# Reading mutations in a minibinder against a Janthinobacterium HPt domain

The target, an HPt domain-containing protein from Janthinobacterium: MTQSYLMIAPPVLLAATGDDRELFCSLSQTFLDTAPALLARLEQAAGAGALTAFVHACHTLRGTTMLLGGHELSALLAELERQARRGEPPGAAPLQQVARLFALTCEEVRLSIANFQDIQ

The 90-residue starting binder: DSEIERKFLRLIARFIQVLKNIIKYYRERGIEFDEDDFKSMFEFLMLQLKKTMKKAAPGVDEEEFKKLYSDAYEWAKAQMAKIEEALKKQ

Predicted starting complex, target first:
């Protein structure tokens, strides 16, 4: 069965693990367990105008998103990080887009875990 | 003891290879990332390594595990520095 993914690239991560499905699922689950707190920190920093904390949260979330092959979300985070480093706070619309892309990413990660567990 | 250490070395090598493969994937596609992105990916993988080591060694006390993980982390960090240097010469 071929699964279409718009936000992540599961075959890339699976190949990176040497087709180790258990490791793939463990890494993917760790993202689901830890990344929501990173998003919450990002949103809190934006609301408080705390640009240094916002930059750190963007950077940390971007690195973990890149491991999943999440190009669109990681590119948006990079753009917001660059703006914040120049002293420009994120706007409401870009923050909403981060949240939308993050939610889609999590859904695709959940699907990828389910698909790889079924193949066992 | 030495069986546990061998298991940890294999796990560390697997995680280093995962990061190496992902970096290669991004470079082959022309997708830019900087040293801080590399460090972020590395730290996430080390978080998973720690969890995996803890599950693999349930009989190891907290202080011994802390030492084993610290050694593993420093070894992995040294390997990634070598890999990063090698990739710059491409």
């Amino acid at each position: 069965m071929t699964q279409s993914y718009l936000m992540i690239a599961p075959p890339v991560l699976l190949a990176a693990t040497g087709d180790d499905r258990e490791l793939f699922c463990s890494l993917s689950q760790t993202f689901l367990d830890t990344a929501p707190a990173l998003l919450a920190r990002l949103e809190q920093a934006a609301g408080a105008g705390a640009l240094t904390a916002f930059v750190h949260a963007c950077h940390t979330l971007r690195g973990t998103t890149m491991l999943l092959g999440g190009h669109e979300l990681s590119a948006l985070l990079a753009e917001l990080e660059r703006q914040a480093r120049r002293g420009e706070p994120p706007g409401a619309a870009p923050l909403q887009q981060v949240a939308r892309l993050f939610a889609l990413t999590c859904e695709e990660v959940r699907l990828s875990i389910a698909n790889f567990q079924d193949i066992q | 003891d030495s069986e546990i250490e061998r298991k940890f070395l294999r796990l560390i090598a697997r995680f280093i290879q995962v990061l190496k493969n992902i970096i290669k994937y991004y470079r082959e596609r022309g997708i830019e990332f900087d040293e801080d992105d590399f460090k972020s990916m590395f730290e996430f993988l080390m978080l998973q390594l720690k969890k995996t080591m803890k599950k693999a060694a349930p009989g190891v006390d907290e202080e011994e595990f802390k030492k084993l993980y610290s050694d593993a982390y420093e070894w992995a960090k040294a390997q990634m520095a070598k890999i990063e240097e090698a990739l710059k010469k491409q």

The site on the target is mostly helical. It includes nonpolar V12, L13, A16, L23, L27, F31, M66 and L67, polar S26, T30, H59 and H71, and charged D20, D33 and R62. The binder meets it with helices 1 and 2 and the loop between them.

All structures and binding outcomes here are computer predictions, not measurements. Each mutant is compared with the template, meaning the best design so far. Mutations are always in the binder, and the residues they contact are always the target's.

## 1. V18F and I22K

On helix 1, V18 rests against the target's A16 and T17, and I22 against A16 and L67. The pair is predicted to impair binding. F18 reaches further, to L13, L27 and L67, and K22 hydrogen-bonds to the L67 backbone, but the binder's L45 loses L27. Crowding, or a charge on a greasy patch, may outweigh the added contacts.

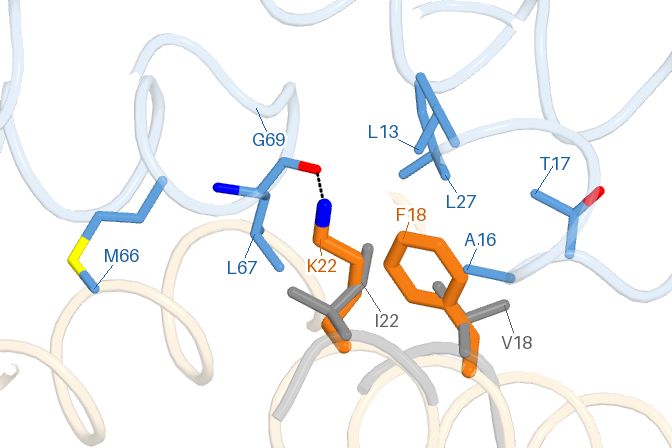
V18F and I22K near the target's L13, A16, T17, L27 and L67, with old side chains gray, new ones orange and target residues blue. Only one of the repeated predictions is pictured each time, with dashes for its possible hydrogen bonds; some don't hold up in repeat predictions, and the text doesn't count them.

## 2. R14W, N21K and L45I

R14 forms a salt bridge with D20 and a hydrogen bond to the T17 backbone. N21 bonds to the A16 backbone, and L45, on helix 2, touches L27 and L67. The prediction is impaired binding. W14 lies against T17 and L23, K21 merely touches A16, and I45 keeps only L67. The new packing probably cannot repay the lost polar bonds.

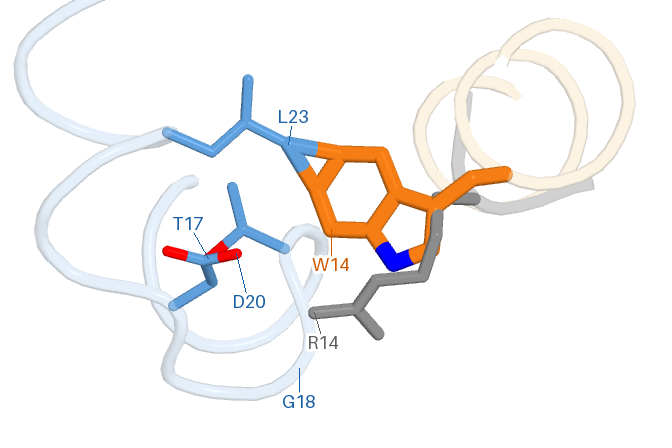
R14W beside the target's T17, D20 and L23.

## 3. E32D and D37S

The backbone of loop residue E32 bonds to R62. On helix 2, D37 pairs with R62, touches M66 and bonds through its backbone to H59. Predicted binding is essentially unchanged, so the template stays. D32 has no lasting contact, but S37 hydrogen-bonds to R62 and keeps M66. The binder's D34 picks up the salt bridge, which may compensate.

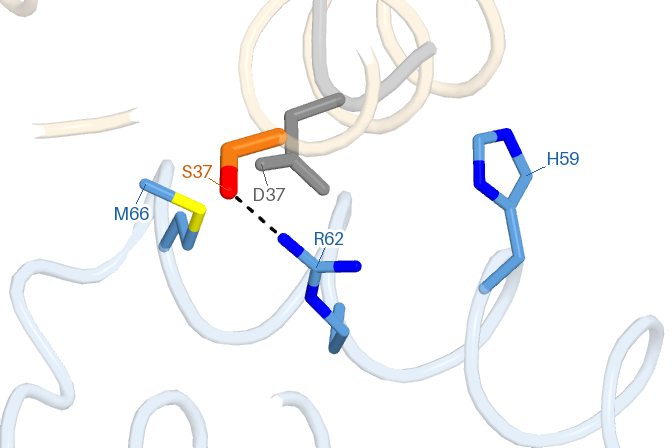
D37S with the target's H59, R62 and M66.

## 4. I31H, E32R and K51Y

In the loop, I31 leans on H71 and E32 makes its backbone bond to R62, while K51 on helix 2 grazes T30 and D33. This mutant is predicted to impair binding. Y51 gains T34, but both loop contacts disappear and the binder's F44 slips off T30. Removing a positive charge near D33 and adding one near R62 may both hurt.

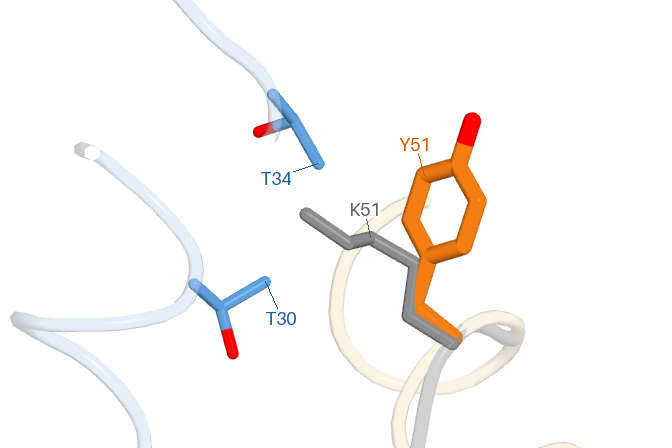
K51Y near the target's T30 and T34, with the old binder overlaid on the new pose.

## 5. I22L, R29N and A81E

I22 sits on A16 and L67, whereas R29 (helix 1) and A81 (helix 3) have no persistent partner. Together the mutations are predicted to improve binding, and all three enter the template. L22 touches the same residues and the others remain out of contact, so contacts do not explain the gain. Leucine's greater preference for helices might contribute.

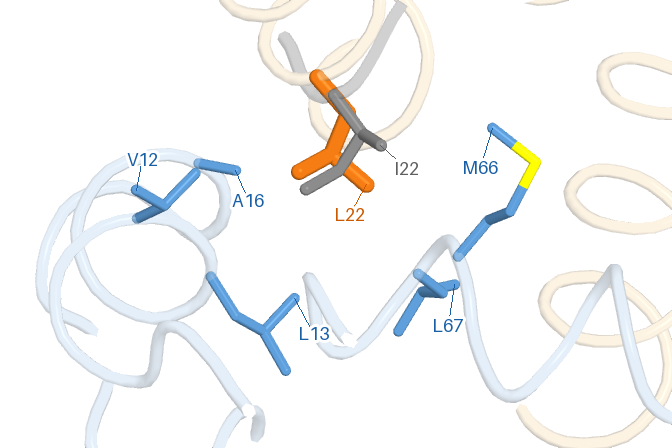
I22L among the target's V12, L13, A16, M66 and L67.

## 6. N21Q and L47F

N21 touches A16 and bonds to its backbone, and L47 on helix 2 covers T30 and T34. Binding is predicted to suffer. F47 finds no new partner, and Q21 loses the hydrogen bond, as K21 did. Asparagine's shorter reach may be what suits that backbone.

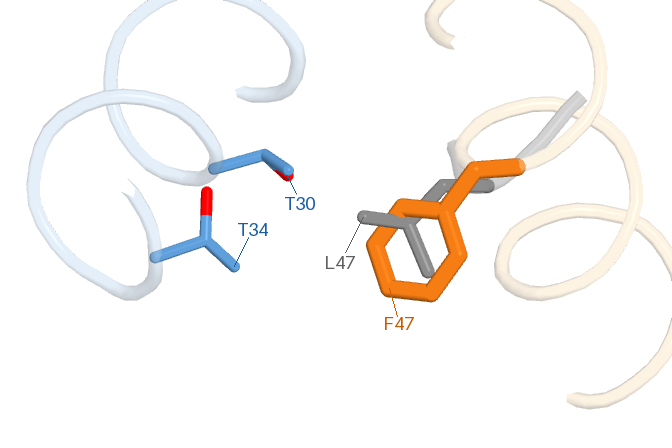
L47F against the target's T30 and T34.

## 7. E32L, F44M and K55N

F44, on helix 2, nestles among T30, F31, T64 and L67. E32 now only brushes M66, and K55 has no steady partner. The combination is expected to impair binding. M44 keeps the same neighbors, L32 grazes R62, and the binder's K51 loses a hydrogen bond to T30. Flexible methionine may fill this pocket less well than a rigid ring.

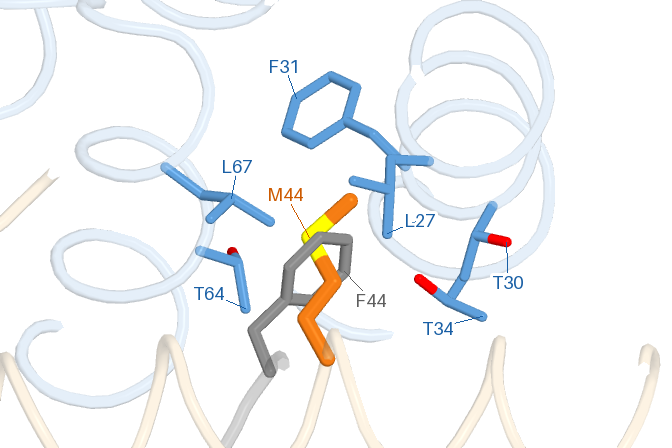
F44M among the target's T30, F31, T64 and L67.

## 8. F33I and F44V

Loop residue F33 lightly touches M66, and F44 occupies its pocket. Modelled binding is impaired. I33 sits more firmly on M66, but V44 reaches only T64 and L67, and the binder's L47 and K51 lose contacts with T30. Valine is probably too small to span the pocket.

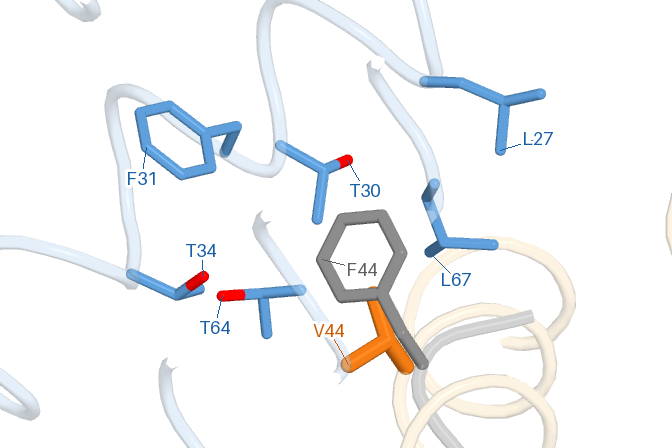
F44V with the target's T30, F31, T64 and L67.

## 9. F33Y, S40A and L47I

F33 skims M66, and L47 covers T30 and T34. S40, on helix 2, hydrogen-bonds to H59 and touches G63. This set is predicted to improve binding and becomes the template. Yet contacts thin out: Y33 still skims M66, A40 simply rests on H59, and I47 hardly reaches T30. Alanine may stabilize the helix, but the contacts offer no explanation.

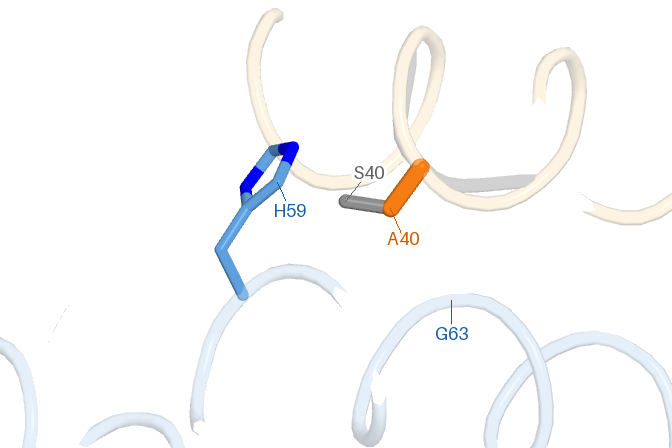
S40A beside the target's H59 and G63.

## 10. R14N and L22V

R14 holds its salt bridge to D20, and L22 spans A16 and L67. A large impairment of binding is predicted. N14 has no stable contact, and V22 retains only L67. Both shorter side chains give something up, and their shares of the loss cannot be separated.

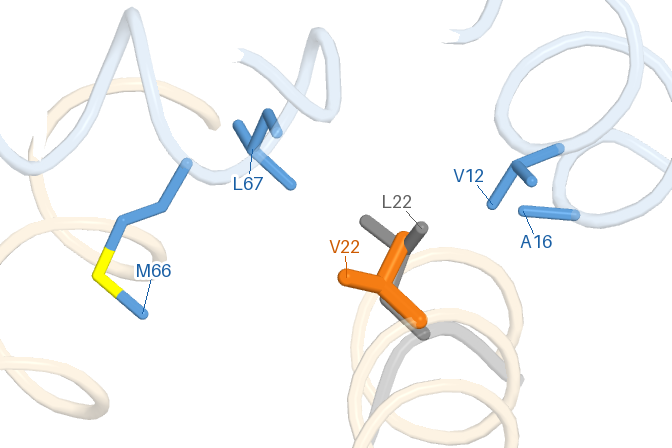
L22V near the target's A16 and L67.

## 11. E32R, F44R and K51R

E32 is now out of contact, F44 fills its pocket, and K51 bonds to T30 and pairs with D33. These mutations are predicted to impair binding severely. R32 finds no partner, and R51 keeps the salt bridge without the T30 hydrogen bond. R44 swings toward T60, G63 and T64, abandoning T30, F31 and L67. Leaving that hydrophobic surface uncovered is the likeliest cost.

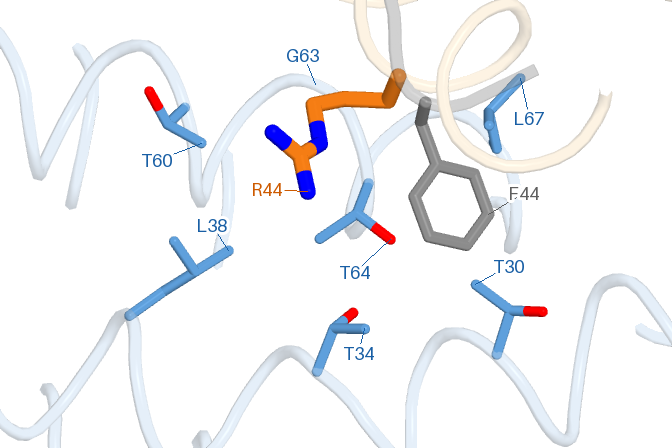
R44 replacing F44 near the target's T30, T60, G63, T64 and L67.

## 12. L22I, D36E and A40I

L22 spans A16 and L67, and A40 touches H59. D36, on helix 2, also touches H59 and pairs with the target's R85, close to the target's like-charged E81. Predicted binding is greatly impaired. I22 trades L67 for L13, E36 bonds to H59 but loses R85, and I40 extends to T60 and G63. Bulk facing a target glycine may wedge the helices apart, though the other losses could matter too.

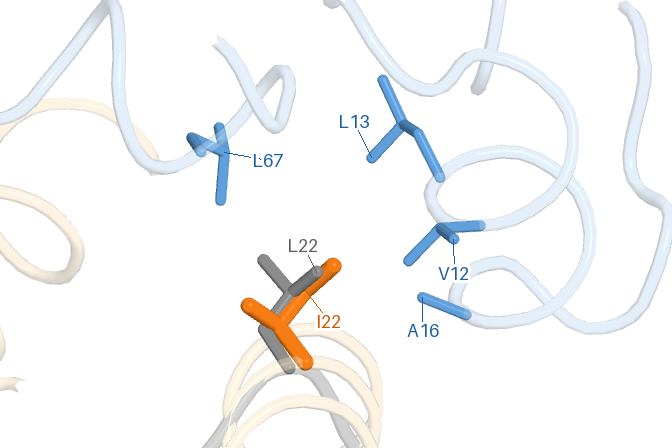
L22I with the target's L13, A16 and L67.

## 13. L22F, F44L and I47E

L22 and F44 both contact L67 within their respective patches, while I47 grazes T30. Here the prediction is strongly impaired binding. F22 adds V12 and L13, L44 loses F31, and E47 remains peripheral. The binder's V18, A40 and M41 each lose a contact, suggesting that the changed shapes unsettle both helices.

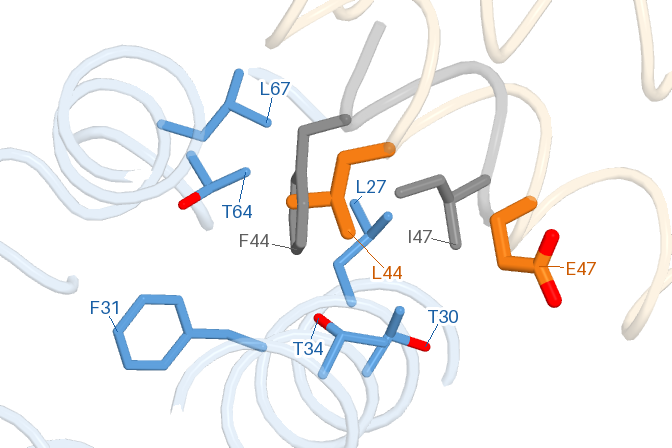
F44L and I47E near the target's T30, F31, T34, T64 and L67.

## 14. F15L, I31V and L45F

F15 on helix 1 touches L23, I31 touches H71, and L45 touches L27 and L67. The trio is predicted to impair binding. L15 only brushes L23 and L27, while V31 and F45 keep their partners. Some neighbors gain contacts, but the binder's M41 loses L67, perhaps crowded out by the new ring.

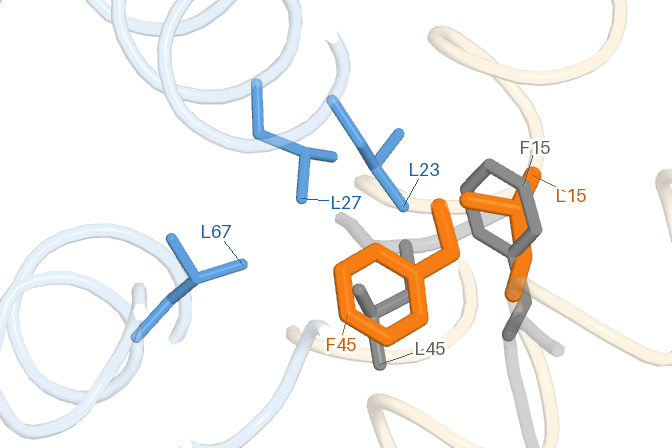
L45F and F15L with the target's L23, L27 and L67.

## 15. F15L and K51R

F15 rests on L23, and K51 engages T30 and D33. Improved binding is predicted, so both mutations are kept. R51 preserves the hydrogen bond and salt bridge and also lies against D33. The binder's Q48 gains a bond to S26, although L45 loses L27 and L15 makes only light contact. Arginine's broad charged group may suit this polar edge, but each mutation also appeared in a poorer mutant, so context matters.

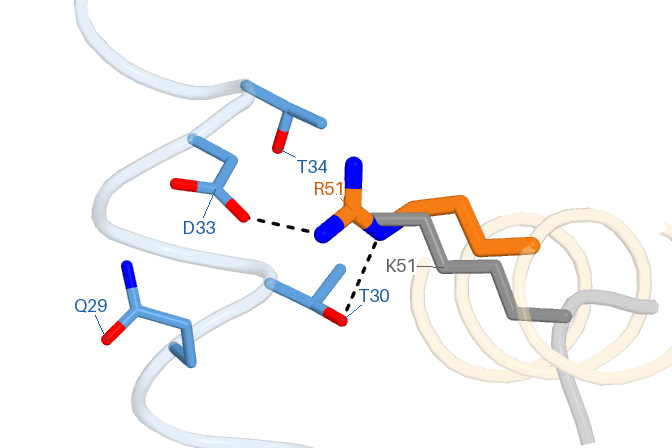
K51R beside the target's T30 and D33.

## 16. L22F and R51V

L22 contacts A16 and L67, and R51 holds T30 and D33. The pair is expected to impair binding. F22 again adds V12 and L13, but V51 scarcely reaches T30 and forms neither polar bond. Extra hydrophobic contact apparently does not make up for that.

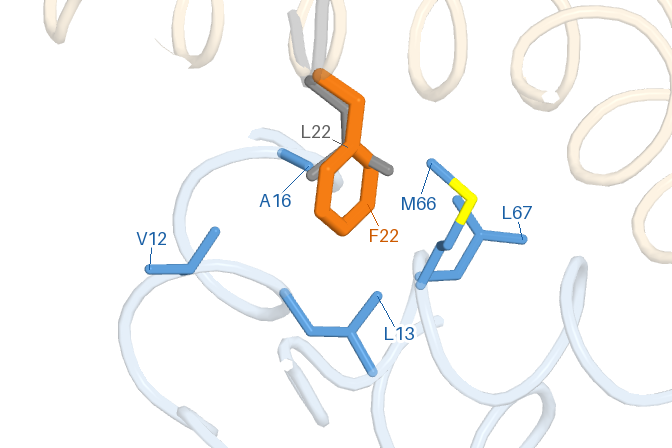
L22F among the target's V12, L13, A16 and L67.

## The final design

Mutant 15 is the best overall, with a confidently modelled interface and far better predicted binding than the start. It carries F15L, I22L, R29N, F33Y, S40A, L47I, K51R and A81E.

Its sequence: DSEIERKFLRLIARLIQVLKNLIKYYRENGIEYDEDDFKAMFEFLMIQLKRTMKKAAPGVDEEEFKKLYSDAYEWAKAQMEKIEEALKKQ

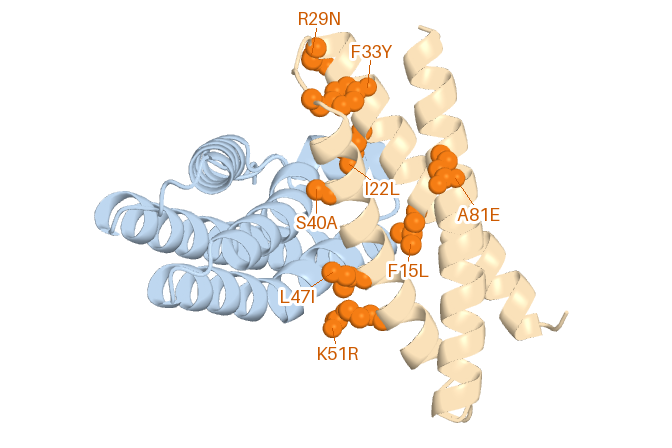
The final complex, with the target pale blue, the binder pale orange and side chains that differ from the start as orange spheres.

## What this target wants

Every mutant combines mutations, so individual preferences are inferences. The predictions favor a hydrophobic center around the target's L67, built from the binder's L22, M41, F44 and L45, with V18 on A16 and T17. Phenylalanine looks best at 44, leucine at 22, and small alanine at 40, facing H59. The binder's Y25 and Y26 extend the interface over V12, M66 and H71, though neither was varied.

Around that center, the predictions favor matched polar partners from the binder: R14 for D20, N21 for the A16 backbone, an acid near 37 for R62, Q48 for S26 and T30, and R51 for T30 and D33.

They disfavor smaller or charged residues at 44, new aromatic bulk at 18, 22 or 45, a large residue at 40, and trading the salt bridges at 14 or 51 for nonpolar packing.